User: The target is 2-amino-4-hydroxy-6-hydroxymethyldihydropteridine pyrophosphokinase from Segatella: MILIMKTRTKVIIAIGSNRNQEENVLKAHEHLSCMFRNSLFGPRMWTEPIGLENSDKFLNQVMLGETICSKKSVLAALRSVEQGCGRRIRGPYRKVDVPLDLDLLLYGDEKLHESEWERDYIQSSISYLEEKDAKRDRKYLR

The starting nanobody, numbered sequentially rather than by an antibody scheme, is: DVQLQESGGGLVQAGGSLRLSCAASGSLLSFFAVGWWRQAPGKEREFVARIGEGGLTDLADSVKGRFTISIDSAENTLALQMNRLKPEDTAVYYCFALGEQLYWGQGTQVTVSS

Backbone model:
Amino acid sequence: MILIMKTRTKVIIAIGSNRNQEENVLKAHEHLSCMFRNSLFGPRMWTEPIGLENSDKFLNQVMLGETICSKKSVLAALRSVEQGCGRRIRGPYRKVDVPLDLDLLLYGDEKLHESEWERDYIQSSISYLEEKDAKRDRKYLR
Amino acid sequence: DVQLQESGGGLVQAGGSLRLSCAASGSLLSFFAVGWWRQAPGKEREFVARIGEGGLTDLADSVKGRFTISIDSAENTLALQMNRLKPEDTAVYYCFALGEQLYWGQGTQVTVSS
Repeated sequence: MILIMKTRTKVIIAIGSNRNQEENVLKAHEHLSCMFRNSLFGPRMWTEPIGLENSDKFLNQVMLGETICSKKSVLAALRSVEQGCGRRIRGPYRKVDVPLDLDLLLYGDEKLHESEWERDYIQSSISYLEEKDAKRDRKYLR
Repeated sequence: DVQLQESGGGLVQAGGSLRLSCAASGSLLSFFAVGWWRQAPGKEREFVARIGEGGLTDLADSVKGRFTISIDSAENTLALQMNRLKPEDTAVYYCFALGEQLYWGQGTQVTVSS
């Protein structure tokens, strides 16, 4: 029987909120920092969809971190944090209310939510985080 | 229903050491992660240290090499050993435990005088 060693799996998580945005993104930051090892957080970035005025600004942030948990366990944990901030409202109402959205973009070598990878703020955040992660590794080698 | 209580804070001169303890009403080994955050006056809380899955530890860059985190399973206490303390380590230190939800202690004051 082959011994399976625990490995540290790289994760990238996109954080978004269009309601109580600073409070909810801060709550996500706190939960994710407690949940993942060696977490790094990118800059917070505001985005607006074209057309809707009063309710549609999103505050976004990206996290890079490590876990020894399965993808299934990570997804379940992220869903639990989202539910703690309230559920997304979808339906006949004119307004989409997203208190907190946590999307697992990368688990090891597996990309998820591939359409999100094309967004400018996602690409710039990932580049920033990978540079910070590389500098962190060089610091410890010195 | 999980209760966390910190102890061991106080006033210490720069270069000194302190050991913080956190007692929990539930088994510390049953949580997904346990650890410490701190909050200096006028600042947001910041991560200090944690023990996560598989007993793996993680420390903030600002405290690596100076702080050590551990669990005493016999006493069911989480400890933070703080050595070579600096004035910038002055803060209220909070114990946390992550299980079905995120639990916080009430905090213990650490003051490092120059």

Advisor: All structures and binding outcomes here are computed predictions, not measurements.

User: The first candidate has serine in place of Glu53 in CDR2, whose contacts are unknown because the starting nanobody cannot be placed reliably on the target. Where does it stand?

Advisor: Level with the start in predicted binding. Its placement is also uncertain, so the start remains the parent sequence.

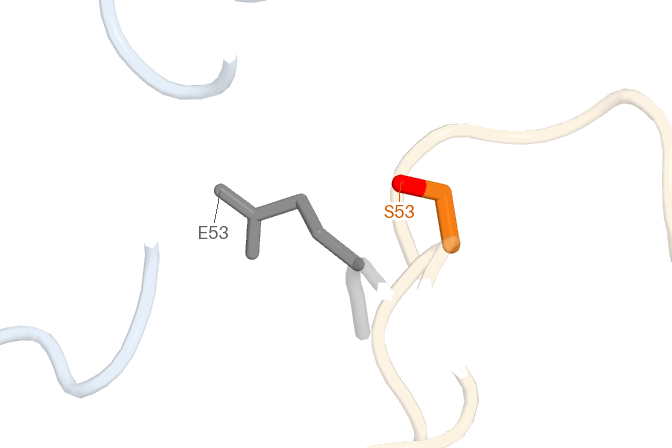
Serine in place of Glu53 in superimposed models, with the old side chain gray and the new orange; target residues, otherwise blue, are too distant to appear. The close-ups each come from a single predicted structure, whose polar contacts are dashed; the discussion ignores those that don't recur across predictions.

User: Does leucine in place of Gly52, another CDR2 residue with no assignable contacts, undermine binding?

Advisor: No, predicted binding improves greatly. The nanobody now adopts a well-defined position, with Leu52 against the target's Ile68 and Cys69. Leucine probably supplies a hydrophobic anchor that glycine cannot. This becomes the parent sequence.

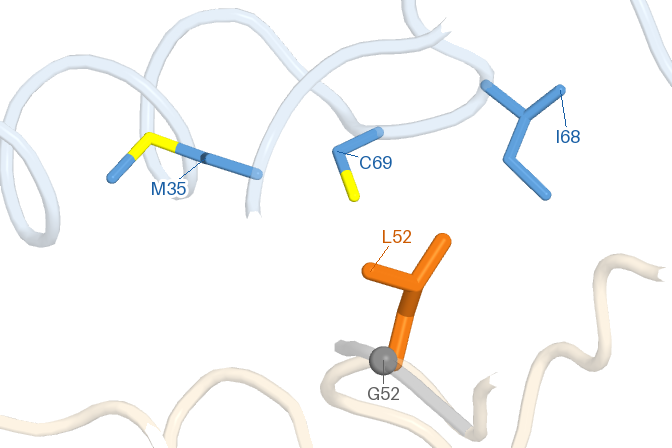
Leucine in place of Gly52 in superimposed models, with target Met35, Ile68 and Cys69.

User: Take serine in place of Leu29 in CDR1 and threonine in place of Glu100 in CDR3. Leu29 has no consistent partner, while Glu100 rests on target Ser80 and makes a backbone hydrogen bond to it. Is binding preserved?

Advisor: Preserved and improved, by prediction. Ser29 finds no partner either. Thr100 keeps the bond without the packing, and the binder's Leu102 loses a backbone hydrogen bond to target His31. These contacts do not explain the gain. Both mutations carry forward.

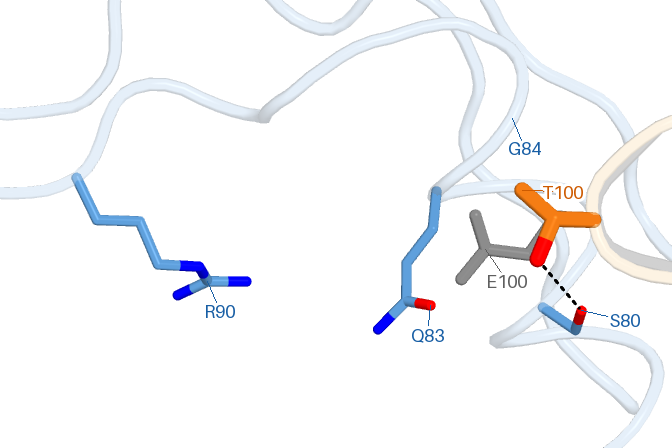
Threonine in place of Glu100, with target Ser80, Gln83, Gly84 and Arg90.

User: Consider glutamine in place of Asp58 in CDR2 and isoleucine in place of Phe96 in CDR3. Asp58 forms a salt bridge with target Arg37, and Phe96 lies against target Cys34. Does the pair reduce affinity?

Advisor: Yes, predicted affinity falls sharply, and the nanobody no longer docks reliably. Losing the charge, the aromatic ring or both could be responsible.

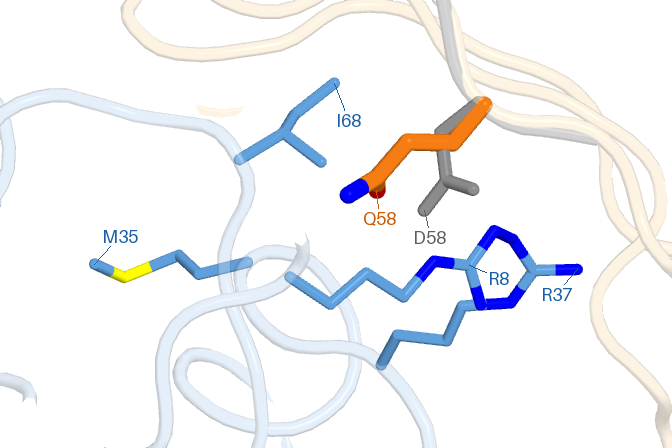
Glutamine in place of Asp58 in superimposed models, with target Arg8, Met35, Arg37 and Ile68.

User: How would you classify glutamate in place of Thr100, whose backbone bonds to target Ser80?

Advisor: Predicted binding is decreased, although Glu100 keeps the bond and regains its packing on Ser80. Because the binder retains Ser29, this reversal shows that threonine itself helps. A small, uncharged side chain may suit this spot better.

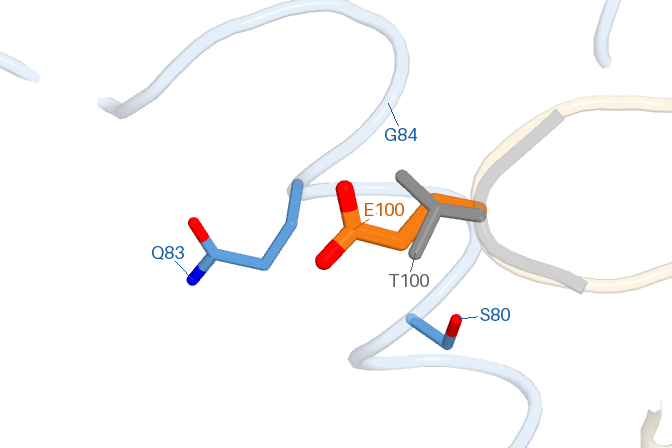
Glutamate in place of Thr100, with target Ser80, Gln83 and Gly84.

User: Is leucine in place of Phe32 in CDR1, with alanine in place of Leu102 in CDR3, neutral? On the target's helices, Phe32 covers Met35, Ser73 and Ala77, and Leu102 covers Glu30, His31 and Cys34.

Advisor: No, it is predicted to be very detrimental. Leu32 meets target Ala77 and Ser80, Ala102 only grazes His31, and the binder's Gln101 loses its hydrogen bond to target Gly84. The smaller side chains probably cover the helices too thinly, though their effects are not separated.

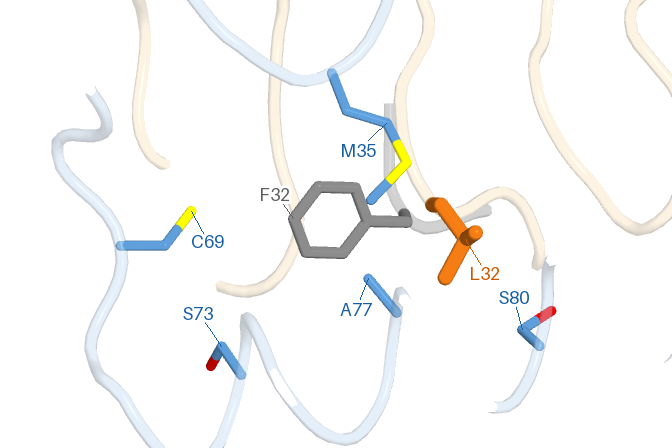
Leucine in place of Phe32, with target Met35, Cys69, Ser73, Ala77 and Ser80.

User: Where does tyrosine in place of Glu53, with serine in place of Leu102, stand? Glu53 just brushes target Ser73, while Leu102 sits on target Glu30, His31 and Cys34.

Advisor: Far behind the parent sequence in predicted binding. Tyr53 skims Ser73, Ser102 scarcely reaches His31, and the binder's Leu56 comes off target Ile68. Lost hydrophobic packing is a plausible cause, but either mutation could contribute.

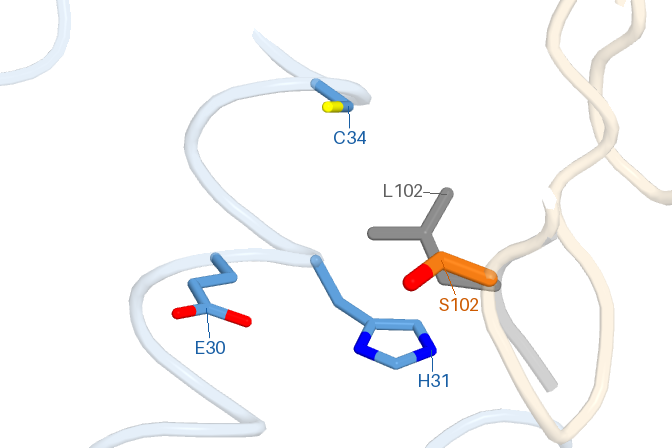
Serine in place of Leu102, with target Glu30, His31 and Cys34.

User: Does tyrosine in place of Glu53 alone, at that light contact with target Ser73, undermine the parent sequence?

Advisor: Yes, modelled binding weakens. Tyr53 holds no lasting contact, so the ring seems to add bulk without a partner. The drop is smaller than with the pair, suggesting that serine at binder position 102 does additional harm.

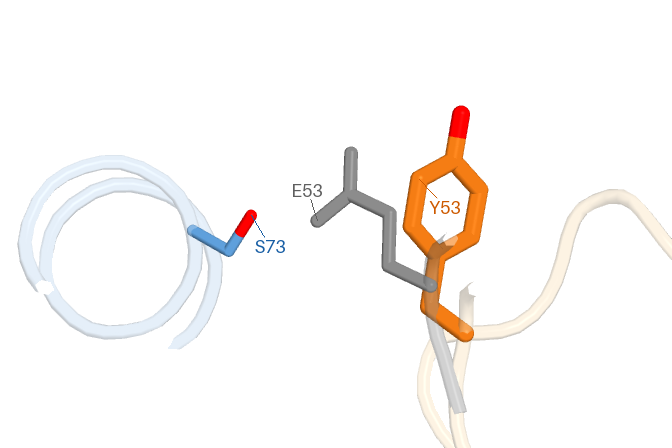
Tyrosine in place of Glu53, with target Ser73.

User: Is binding preserved with glutamine in place of Asp58 and valine in place of Leu59? Both CDR2 residues hold target Arg37, by a salt bridge and a backbone hydrogen bond respectively.

Advisor: No, it is predicted to be greatly reduced, with no dependable placement. Both candidates containing Gln58 behave this way, which points to the lost charge, although each carries a second mutation.

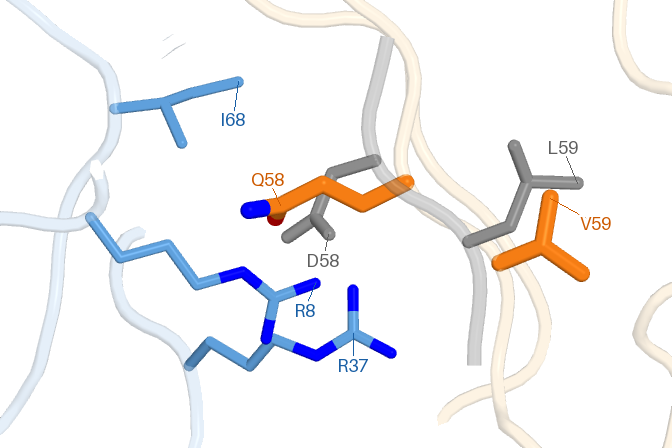
Glutamine and valine in place of Asp58 and Leu59 in superimposed models, with target Arg8, Arg37 and Ile68.

User: Does isoleucine in place of Thr57 in CDR2, with asparagine in place of Leu102, reduce affinity? Thr57 grazes target Ile68, and Leu102 lies across target Glu30, His31 and Cys34.

Advisor: Yes, expected affinity drops steeply, and the docking becomes too uncertain to assign contacts. Polar asparagine may be a poor substitute for leucine's packing surface, but Ile57 could also be responsible.

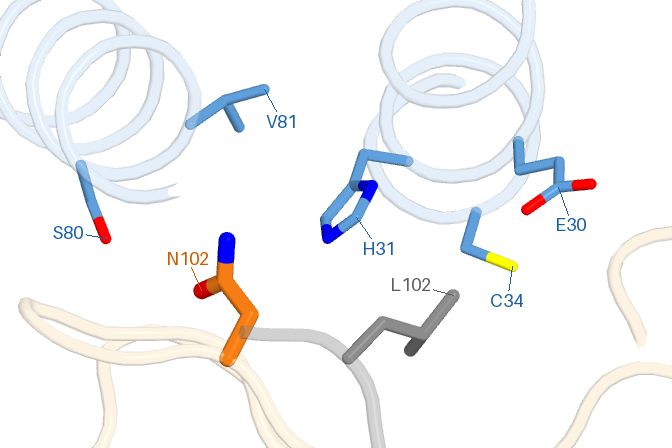
Asparagine in place of Leu102 in superimposed models, with target Glu30, His31, Cys34, Ser80 and Val81.

User: Classify asparagine in place of Ala33 in CDR1, with isoleucine in place of Leu102. Ala33 lightly touches target Cys34, which Leu102 covers along with Glu30 and His31.

Advisor: Computed binding is greatly decreased. Asn33 has no stable partner, and Ile102 keeps Glu30 and His31 but misses Cys34. Elsewhere, binder Phe96 leaves Cys34, Asp61 loses its salt bridge to target Arg37, and Thr100 trades its bond to target Ser80 for packing. New contacts from binder Phe47 to target Arg37 and binder Arg50 to target Met35 apparently cannot compensate. Either mutation might unsettle the fit around Cys34.

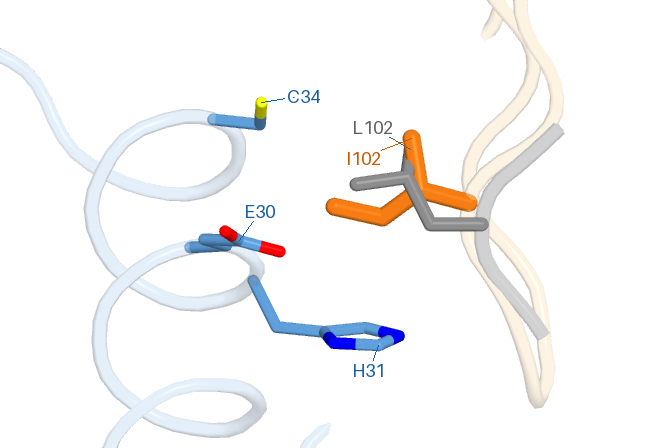
Isoleucine in place of Leu102, with target Glu30, His31 and Cys34.

User: Is glutamate in place of Gly55, a CDR2 residue with no regular target contact, neutral?

Advisor: No, it is predicted to be beneficial, and it joins the parent sequence. Glu55 has no regular contact either, and binder Trp37 loses its packing on target Cys34, so the contacts offer no explanation. Longer-range attraction to the target's Lys6, Arg8 and Arg37 is one possibility.

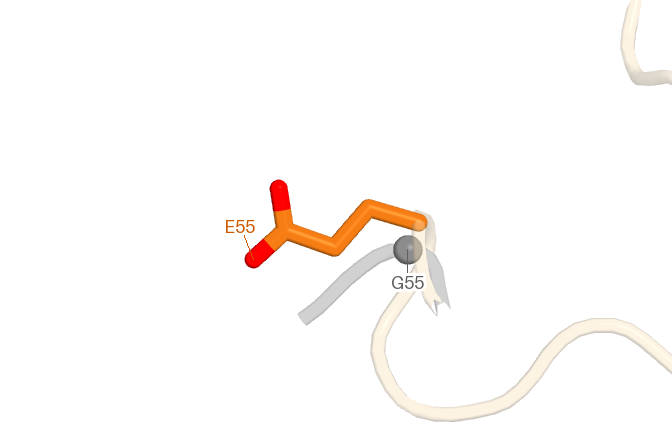
Glutamate in place of Gly55, with no target residue near enough to draw.

User: Where does methionine in place of Phe32, with threonine in place of Arg50 in CDR2, stand? Phe32 nestles among target Met35, Cys69, Ser73 and Ala77. Arg50 hydrogen-bonds to the target's Cys34 backbone and leans on its Phe36.

Advisor: Behind the parent sequence in predicted binding. Met32 meets target Ala77 and Ser80, while Thr50 has no steady partner. Binder Leu59 and Asp61 lose their bonds to target Arg37, though Asp58 gains packing there, and binder Leu98 leaves Cys34. Both the missing ring and the shorter reach at 50 may matter.

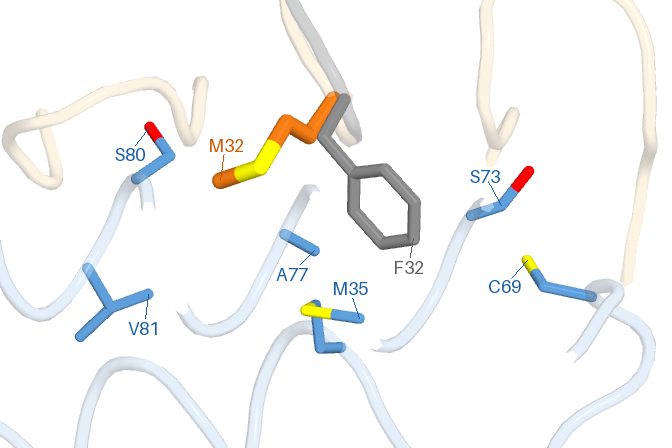
Methionine in place of Phe32, with target Met35, Cys69, Ser73, Ala77, Ser80 and Val81.

User: Does leucine in place of Arg50 alone, beside target Cys34 and Phe36, undermine binding?

Advisor: Yes, in the predictions it does. Leu50 only brushes Cys34, and binder Leu59 and Asp61 again lose their bonds to target Arg37. Leucine's side chain cannot hydrogen-bond to the target backbone, which may loosen the neighbouring contacts too.

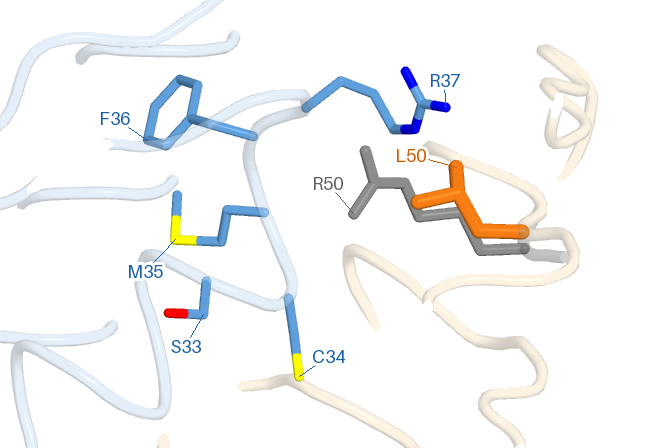
Leucine in place of Arg50, with target Ser33 through Arg37.

User: Is binding preserved with serine in place of Thr57 and glutamate in place of Asp58? Thr57 now makes a backbone hydrogen bond to target Lys6, and Asp58 forms salt bridges with target Arg8 and Arg37.

Advisor: Yes, predicted binding is essentially preserved, and the parent sequence stays. Those bonds disappear: Ser57 grazes target Ile68 and Glu58 rests against it, while binder Leu98 leaves target Cys34. Negative charge at 58 may therefore matter more than a particular salt bridge.

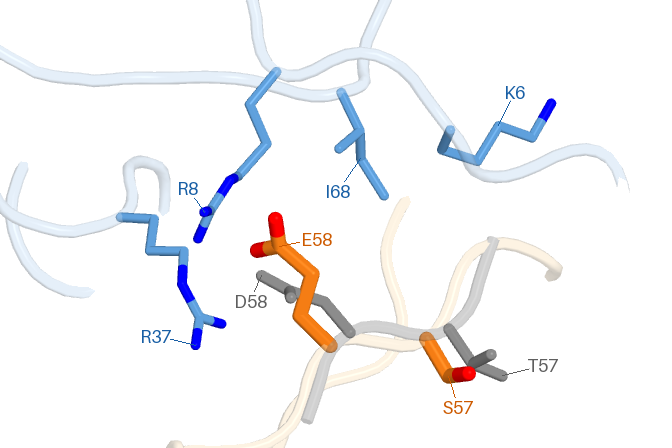
Serine and glutamate in place of Thr57 and Asp58, with target Lys6, Arg8, Arg37 and Ile68.

User: Does tyrosine in place of Arg50, with serine in place of Gln101 in CDR3, reduce affinity? Arg50 engages target Cys34 and Phe36, and Gln101 bonds to the target's Gly84 backbone.

Advisor: No, predicted affinity seems steady, and the parent sequence is kept. Tyr50 hydrogen-bonds to the target's Met35 backbone and lies against its Arg37, while Ser101 skims target His31. Binder Leu56 gains target Cys69, but binder Trp37 and Asp61 lose their hold on target Ser33 and Arg37. Tyrosine may replace arginine as a long hydrogen-bond donor.

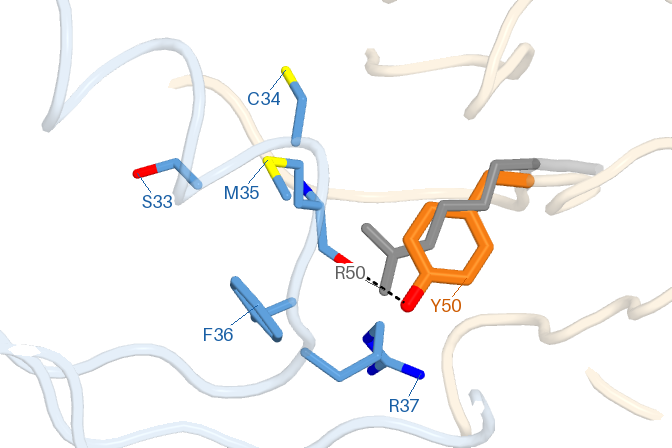
Tyrosine in place of Arg50, with target Ser33 through Arg37.

User: Classify serine in place of Thr100, whose backbone bonds to target Ser80.

Advisor: Predicted binding is about unchanged, so threonine stays. Ser100 keeps the bond, consistent with a small, uncharged residue sufficing. Binder Arg50 gains a bond to the target's Met35 backbone, and it and Asp58 settle against target Arg37, which loses its salt bridge to binder Asp61.

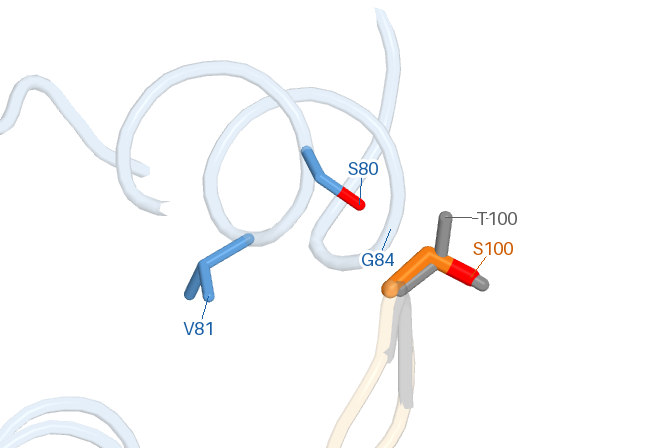
Serine in place of Thr100, with target Ser80, Val81 and Gly84.

User: Which design is best overall, and what does this target want from a binder?

Advisor: The best design in these predictions is: DVQLQESGGGLVQAGGSLRLSCAASGSLSSFFAVGWWRQAPGKEREFVARILEGELTDLADSVKGRFTISIDSAENTLALQMNRLKPEDTAVYYCFALGTQLYWGQGTQVTVSS

It carries Ser29, Leu52, Glu55 and Thr100, has a confidently modelled interface, and is predicted to bind far better than the start.

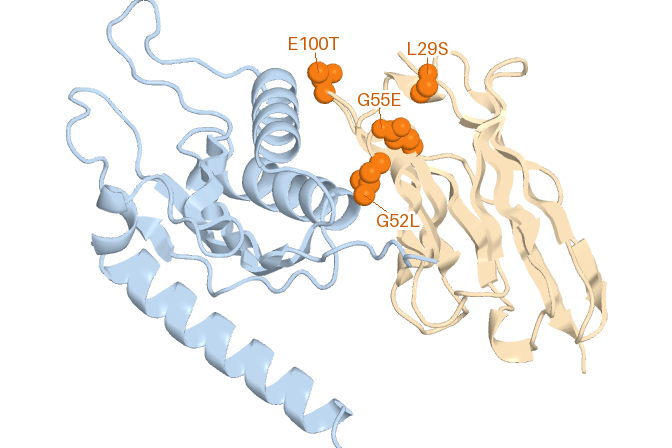
The whole complex, with the target pale blue, the binder pale orange and the side chains that differ from the start as orange spheres.

The predictions favor hydrophobic packing, above all the binder's Leu52 against target Ile68 and Cys69. They also favor keeping binder Phe32 over target Met35 and Ala77, and Phe96 and Leu102 around target Cys34, where binder Leu98 and Trp104 also sit. The evidence for positions 32, 96 and 102 comes from paired mutations.

Among the binder's polar positions, they favor a long hydrogen-bond donor at 50, an acidic residue at 58 near target Arg8 and Arg37, glutamate at 55, and threonine or serine at 100 beside target Ser80. The salt bridge from binder Asp61 appears dispensable.

They disfavor leucine at 50, tyrosine at 53 and glutamate at 100. Less conclusively, they argue against removing the charge at 58, removing the rings at 32 and 96, or making Leu102 smaller, polar or differently branched.